Side-chain swaps in an antibody Fv against a response regulatory domain

One helical arginine stands out at this site, because the starting antibody meets it with hydrophobic side chains from the heavy chain and acidic ones from the light chain. It belongs to our target, a response regulatory domain-containing protein from Burkholderiaceae. All structures and binding outcomes here are computed predictions, and none has been measured.

Target sequence: MHDKTVCIIDDEMAMRQSLESLVRSMGVRVRLYASAEAFLEQGRSGPLHCIVCDIQMQRMSGIELLACLRAGRCDVPVIFVTAHPSARRLLEARRLGAMCVLEKPFDPRELVQWLMRALARC

Starting Fv: VH: QVQLVQSGAEVKKPGASVKVSCKASGYTITSPFINWVRQAPGQGLEWMGWIDFRSGETNYAQKVQGRVTMTADTSTSTAYMDLRSLRSDDTAVYYCARLGIFGGTMVMDVWGQGTTVTVSS VL: DIVMTQTPLSLSVTPGQPASISCKSSQSLVEEDGISYLYWYLQKPGQPPQLLIYKASNRFSGVPDRFSGSGSGTDFTLKISRVEAEDVGIYYCMQDLDEPNTFGQGTKVEIK

Predicted structure:
């Protein structure tokens, strides 16, 4: 766990801080980004074992980010969180290979279980 | 560049089975879904289902549920569609198509050449 | 299943003249993101289908600008501003809002 790194991408600071606290409690290193664009510029270098990402963000959505990553042949596990799930967003996330989509507010234990699965792939 | 090459034409009797192959050349793991679509003579296109090439997970159209099995062999980059209990109305050209990424979305962008299956007594 | 209905089922067009194809869906194809999940394909004689338009109005790679898609909700239109000989074939609309994906009956376009 200590050699694993998770990126958290969410445009709401309170949510980023809450997710950071949870993931750090697992003994995992955390990098934070306020946008998909910031992640694409700064977060793609170095070890990365999972992304926890909000779907609805201002410019580039989490879905668009995942599409960009898969088009660039990056197969890193992605876990989505969203306050606004829809059948179409769930289908698109599945087709792009997201591990899961968690509806906010979600049970923190569920996120931890998905993270453990994602980090075990590495 | 990705190409999908399908197996050759088949002639079958009612009640038999057919297995169509779809081999990806130039394949990359970024587009793991293969759709199957068929077209009866002089008719339109009918979606049959998909397989996730990487995981083997499938989803079948209800019309063919129970008679179709889709599989994938990642070591040979080949997807298969096996249709059982053939009927004359299964006579069609069967296409495989990958679900690729374009413009931030997923589209059926690469199609196989088609496999003609003729079911006649 | 979402039913897709195309009109007309056949067109005979003088080269250089416009063509217009209508597609209607049995329910709205618009998601909460404002996007209509409607696609247009061309199947030229002896070929597999090829994508022309995605998400109602966006041209796929390499598609000439004489092709345009419009519409939202349940009513969609494909227009060809000047039909050329290479445009001969069967045009299909398809919805990808829900599974099973469903196609219209096809519109055969021929040159007079």
């Amino acid at each position: 766990m200590h050699d694993k790194t998770v990126c958290i991408i969410d445009d709401e600071m309170a949510m980023r801080q809450s997710l950071e606290s949870l993931v750090r409690s697992m003994g995992v290193r955390v990098r934070l980004y306020a946008s998909a664009e910031a992640f694409l510029e700064q977060g793609r270098s170095g070890p990365l074992h999972c992304i926890v990402c909000d779907i609805q963000m201002q410019r580039m959505s989490g879905i668009e980010l995942l599409a960009c990553l898969r088009a660039g042949r990056c197969d890193v596990p992605v876990i989505f969180v969203t306050a606004h799930p829809s059948a179409r967003r769930l289908l698109e996330a599945r087709r792009l290979g997201a591990m899961c989509v968690l509806e906010k507010p979600f049970d923190p234990r569920e996120l931890v279980q998905w993270l453990m699965r994602a980090l075990a792939r590495c | 560049q990705v190409q999908l090459v399908q197996s050759g034409a088949e002639v079958k009797k009612p009640g038999a089975s057919v297995k169509v192959s779809c081999k990806a050349s130039g394949y990359t793991i970024t587009s793991p879904f293969i759709n199957w679509v068929r077209q009866a003579p002089g008719q339109g296109l009918e979606w049959m289902g998909w397989i996730d090439f990487r995981s083997g997970e499938t989803n079948y159209a209800q019309k063919v549920q129970g008679r179709v099995t889709m599989t994938a062999d990642t070591s040979t980059s080949t997807a298969y569609m096996d249709l059982r209990s053939l009927r004359s109305d299964d006579t069609a050209v069967y296409y495989c198509a990958r679900l690729g990424i374009f413009g931030g979305t997923m589209v059926m962008d690469v199609w196989g050449q088609g496999t003609t299956v003729t079911v006649s007594s | 299943d979402i039913v897709m209905t195309q009109t007309p089922l056949s067109l005979s067009v003088t080269p250089g003249q416009p063509a217009s194809i209508s597609c209607k869906s049995s329910q709205s194809l618009v998601e909460e993101d404002g996007i209509s999940y409607l696609y247009w394909y061309l199947q030229k004689p002896g070929q597999p289908p090829q994508l022309l338009i995605y998400k109602a109005s966006n041209r796929f790679s390499g598609v000439p600008d004489r092709f345009s898609g419009s519409g939202s909700g349940t009513d969609f239109t494909l227009k060809i501003s000047r039909v050329e000989a290479e445009d001969v074939g069967i045009y299909y609309c398809m919805q990808d809002l829900d599974e099973p994906n469903t196609f219209g009956q096809g519109t055969k376009v021929e040159i007079k």

The prefixes H: and L: mark the binder's heavy and light chains, and residues without a prefix are the target's. Numbering runs sequentially along each chain rather than by an antibody scheme.

That arginine is Arg95. Arg70, Arg88, Arg89 and Arg94 also sit on helices, as do the nonpolar Ala67, Ala71 and Leu96. Each step alters the current lead, meaning the best design so far, and is judged against it.

Step 1 is L:D96Q, in CDR-L3, which probably leaves the binder holding the target less tightly in the prediction. L:Asp96 forms salt bridges with Arg88 and Arg95, plus a backbone hydrogen bond to Arg88. Glutamine is longer and neutral, and the variant cannot be placed reliably on the target. Lost charge pairing is a plausible cause. The starting design remains the current lead.

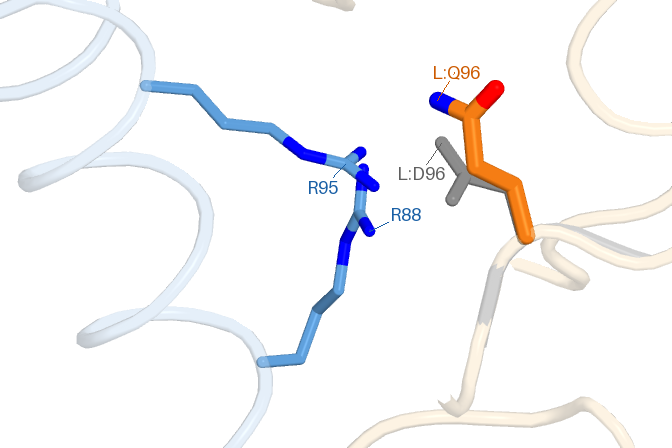
L:D96Q is laid onto the earlier design's pose beside Arg88 and Arg95, with the old side chain gray, the new one orange and target residues blue. Only one of the repeated predictions is pictured each time, with dashes for its possible hydrogen bonds; the text follows the consensus of the predictions, so the two can differ.

Under step 2, L:Y39D in CDR-L1, predicted affinity for the target goes down. L:Tyr39 only grazes Arg88, yet with aspartate no dependable binding arrangement emerges. So faint a contact does not explain the result, though the ring may support neighbouring loops. Tyrosine stays.

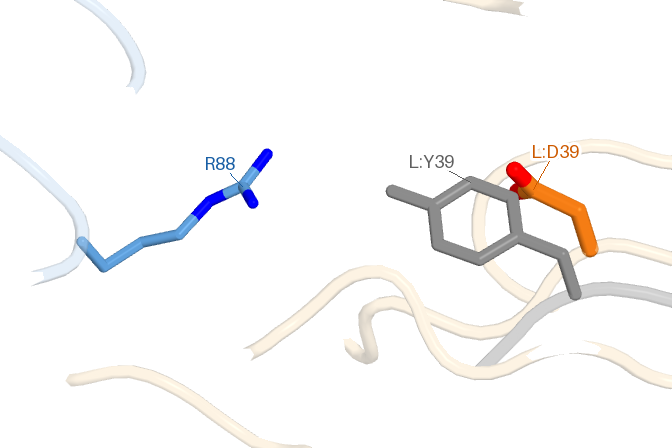
L:Y39D is shown with the target's Arg88.

For step 3, H:I29H/L:E31Q, the computed annotation is affinity-reducing. H:Ile29, in CDR-H1, has no lasting contact with the target, while L:Glu31, in CDR-L1, hydrogen-bonds to Ser86 and rests against Arg88. The variant's position is uncertain. Either neutralising an acid near arginine or disturbing the heavy-chain loop could be responsible, and neither swap is kept.

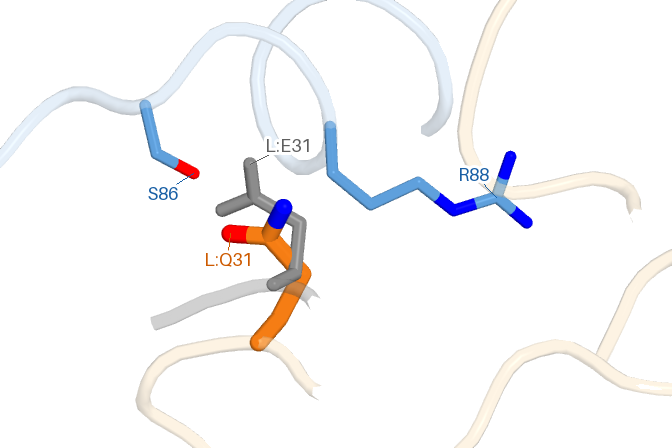
L:E31Q is shown with the target's Ser86 and Arg88.

Step 4, L:E31D, probably leaves the modelled binder gripping the target more tightly. Aspartate keeps the charge on a side chain one methylene shorter. It still lies against Arg88, but the hydrogen bond to Ser86 passes to L:Glu32, and L:Asp33 gains a salt bridge with Arg89. Meanwhile H:Thr105 loses its hydrogen bond to Glu92. The shorter acid seems to let its acidic neighbours engage the target better. This variant becomes the current lead.

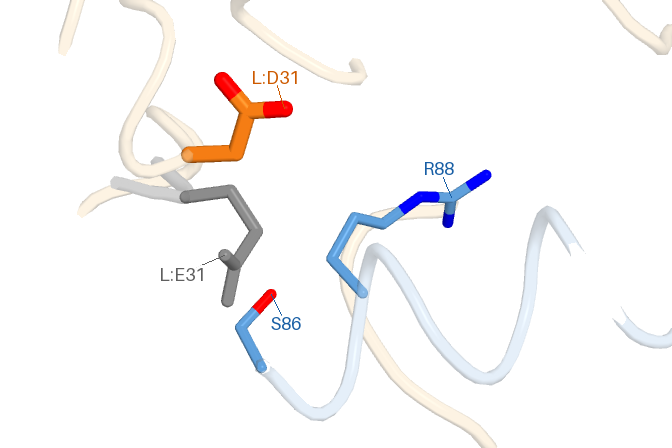
L:E31D appears beside the target's Ser86 and Arg88.

Under step 5, L:D96Y, predicted affinity drops sharply. A bulky, neutral ring replaces the carboxylate that links Arg88 and Arg95, and no convincing complex results. Tyrosine can stack against arginine in general, but here it apparently cannot stand in for a compact acid. The swap is dropped.

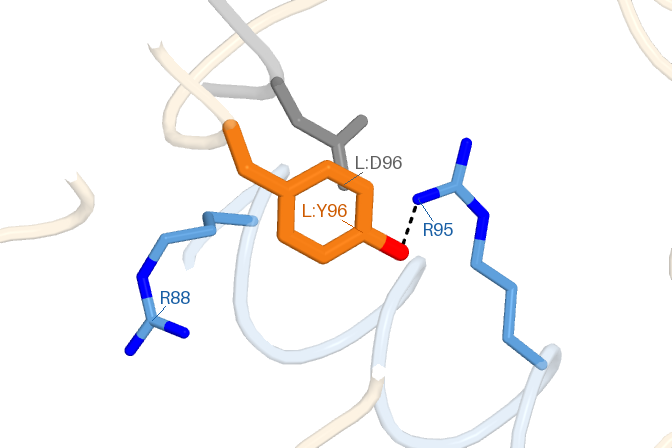
L:D96Y appears beside the target's Arg88 and Arg95.

Step 6, H:E57W in CDR-H2, is annotated as strongly affinity-reducing in the prediction. H:Glu57 forms a salt bridge with Arg94, whereas the tryptophan variant has no well-defined placement. Losing the charge probably hurts, and the large indole may also be hard to accommodate. The current lead stands.

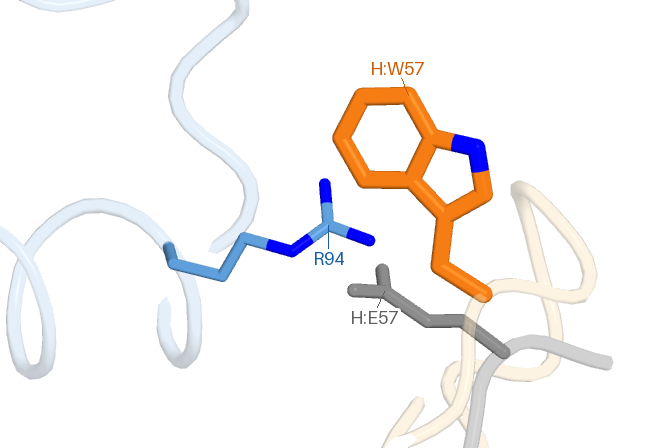
H:E57W is drawn with the target's Arg94.

Step 7, H:L99W in CDR-H3, probably leaves predicted binding about as tight as before. Tryptophan lies against Arg95, as leucine does. Elsewhere, L:Asp96 comes close to the like-charged Glu92, and H:Thr30 loses both a hydrogen bond to the Arg70 backbone and its contact with Arg73. There seems to be room for a larger hydrophobic group, but no net benefit, so leucine stays.

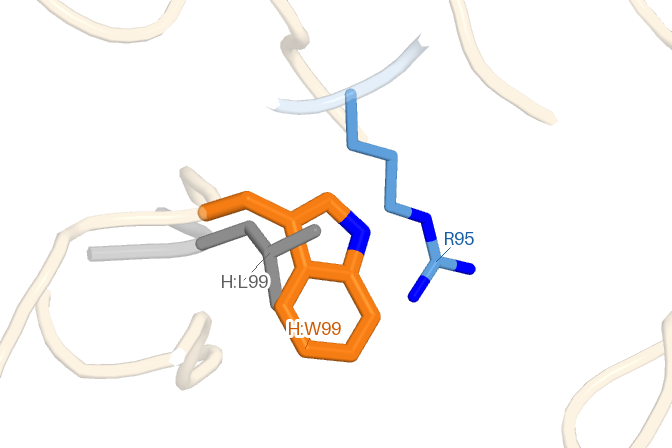
H:L99W is drawn with the target's Arg95.

Under step 8, H:E57R, computed affinity falls steeply. The acid paired with Arg94 becomes a base, and the binder finds no trustworthy position. We can infer that repulsion replaces attraction, a likely hazard on so arginine-rich a surface. Glutamate is retained.

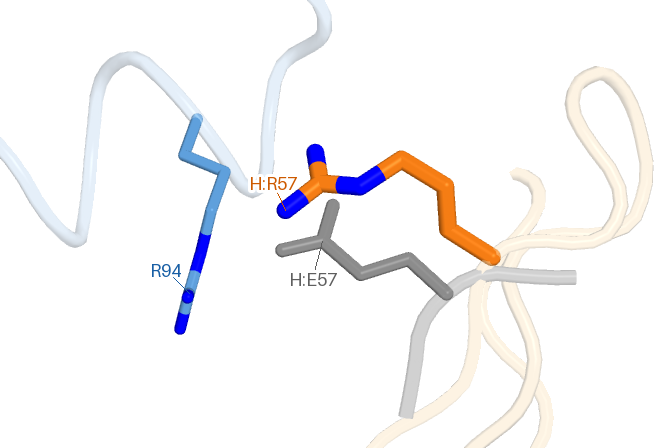
H:E57R is shown next to the target's Arg94.

For step 9, L:D96R/L:E99D, the predicted annotation is strongly affinity-reducing. In the current lead, both CDR-L3 acids pair with Arg95, and L:Asp96 also pairs with Arg88. The variant yields no reliable complex. A positive charge placed between arginines is the obvious suspect, but shortening L:Glu99 may contribute, and this step cannot separate them. Both swaps are discarded.

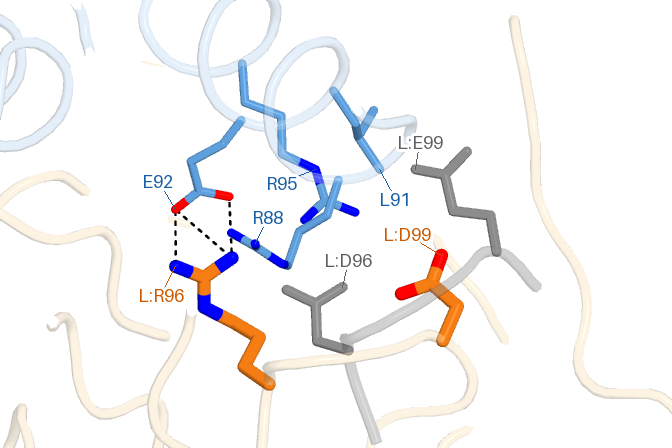
L:D96R/L:E99D is shown with the target's Arg88, Leu91, Glu92 and Arg95.

Step 10, L:Y37E in CDR-L1, is expected to leave the binder holding the target far less tightly. The ring of L:Tyr37 lies against Arg88, and with glutamate the binding geometry becomes uncertain. An acid might seem a natural partner for arginine, but this position probably needs the ring's broad face, and the nearby Glu92 may repel an added carboxylate. The current lead is unchanged.

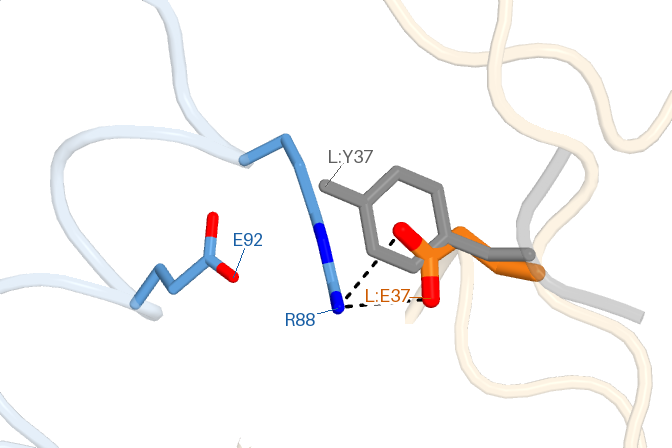
L:Y37E appears with the target's Arg88 and Glu92.

Under step 11, H:F33I/H:G104A, predicted affinity goes up. In CDR-H1, H:Phe33 contacts Arg94 and Arg95, while the smaller isoleucine keeps only Arg95. In CDR-H3, H:Gly104 merely brushes Ala67, whereas alanine settles against Glu64. H:Arg54 also gains a salt bridge with Asp75. Isoleucine may fit more comfortably, or alanine may steady its loop while adding contact, but neither can be credited alone. Both pass into the current lead.

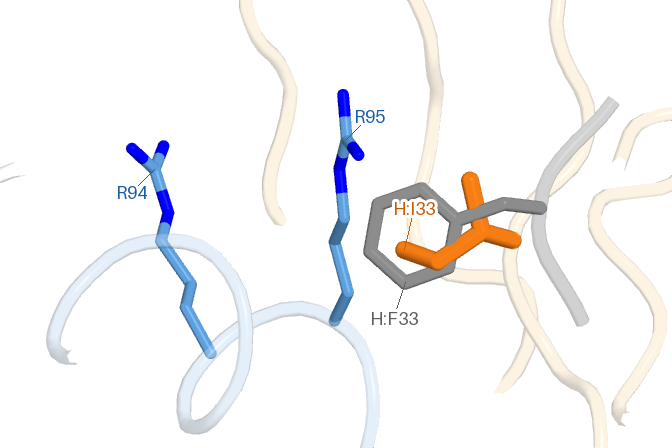
H:F33I appears with the target's Arg94 and Arg95.

For step 12, H:N59Q in CDR-H2, the computed annotation is roughly affinity-neutral. H:Asn59 scarcely reaches Arg94, and the longer glutamine hydrogen-bonds to it. The cost of ordering and desolvating a flexible amide may cancel that gain, so an extra hydrogen bond need not improve a design. Asparagine stays.

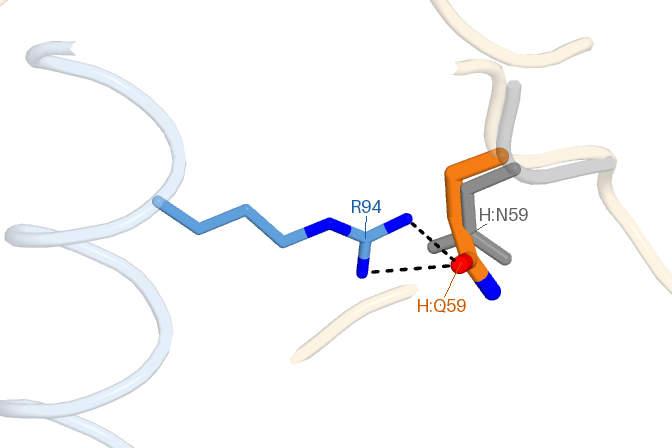
H:N59Q is drawn beside the target's Arg94.

Step 13, H:W50Y in CDR-H2, probably leaves the binder more tightly bound in the prediction. H:Trp50 rests against Arg94, and tyrosine preserves that contact while adding a hydrogen bond. L:Glu99 also gains a salt bridge with Arg94. A smaller ring bearing a hydroxyl plausibly lets both chains engage this arginine. The swap joins the current lead.

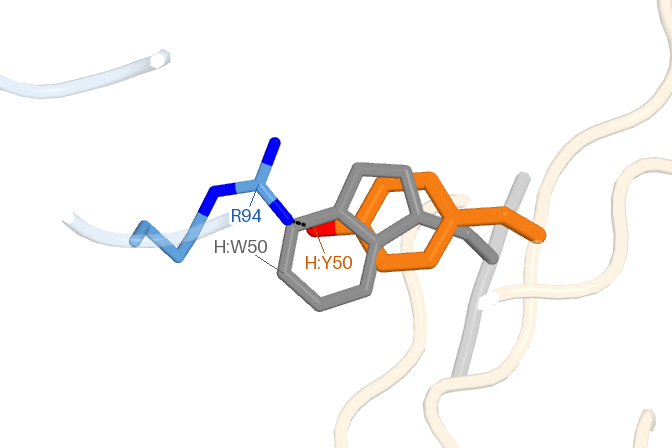
H:W50Y is shown with the target's Arg94.

Under step 14, L:D31L/L:D96N, modelled affinity goes down a long way. L:Asp31 lies against Arg88 and L:Asp96 bridges Arg88 and Arg95, but with both neutralised the binder has no credible placement. Asparagine nearly matches aspartate in shape, which suggests that charge matters, although the accompanying leucine prevents a clean test. Both aspartates are retained.

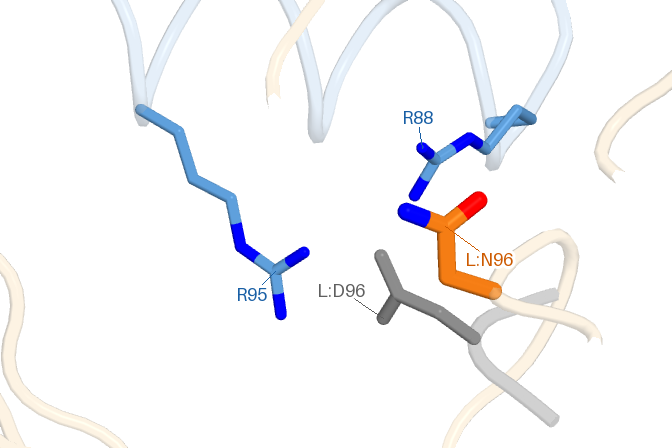
L:D96N is drawn with the target's Arg88 and Arg95.

For step 15, H:I33N/H:E57Y, the predicted annotation is affinity-reducing. Asparagine hardly meets Arg95, where H:Ile33 makes close contact. Tyrosine still lies along Arg94 but lacks the salt bridge of H:Glu57. In addition, H:Tyr50 loses its packing against Arg94, and H:Ile101 loses contact with Arg70 and Ala71. Either swap could underlie this wider loosening, and neither is kept.

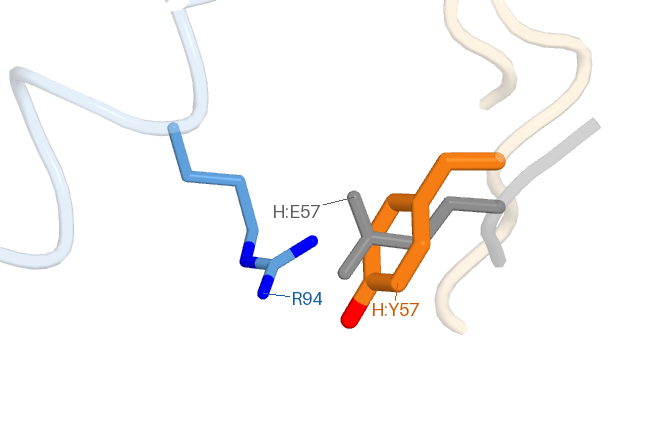
H:E57Y appears beside the target's Arg94.

The best design overall is therefore the one from step 13, carrying H:F33I/H:W50Y/H:G104A/L:E31D. It is predicted to bind far better than the start, although confidence in its modelled interface is only moderate.

Final Fv: VH: QVQLVQSGAEVKKPGASVKVSCKASGYTITSPIINWVRQAPGQGLEWMGYIDFRSGETNYAQKVQGRVTMTADTSTSTAYMDLRSLRSDDTAVYYCARLGIFGATMVMDVWGQGTTVTVSS VL: DIVMTQTPLSLSVTPGQPASISCKSSQSLVDEDGISYLYWYLQKPGQPPQLLIYKASNRFSGVPDRFSGSGSGTDFTLKISRVEAEDVGIYYCMQDLDEPNTFGQGTKVEIK

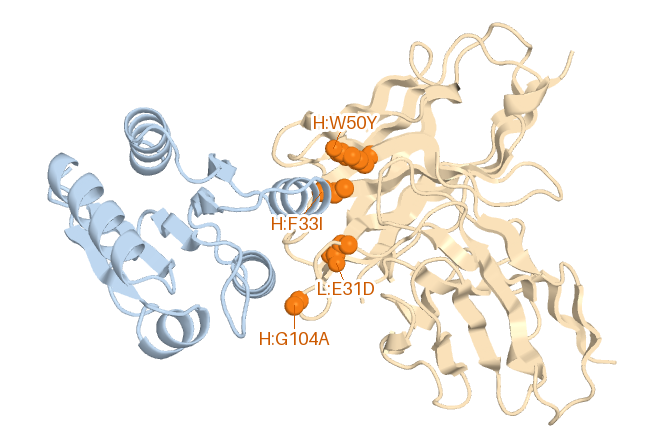
The whole final complex is shown with the target pale blue, the binder pale orange and the side chains that differ from the start as orange spheres.

For this target, the predictions favor well-placed acids facing the helical arginines. L:Asp96 pairs with Arg88 and Arg95, H:Glu57 pairs with Arg94, and every variant that replaces either fares worse. L:Glu99 reaches Arg94 and Arg95 as well. In CDR-L1, the short L:Asp31 is preferred to glutamate, with L:Glu32 and L:Asp33 engaging Arg89.

The predictions also favor packing along those arginines: the ring of L:Tyr37 against Arg88, the hydrogen-bonding ring of H:Tyr50 against Arg94, and hydrophobic side chains such as H:Ile33 and H:Leu99 against Arg95. H:Ile101 covers Ala67, Arg70, Ala71 and Leu96, and H:Met106 meets Arg95 and Leu96, though no step tests either position. They disfavor neutral or positive replacements for the central acids, and equally warn against trading L:Tyr37 or L:Tyr39 for an acid simply because an arginine is near.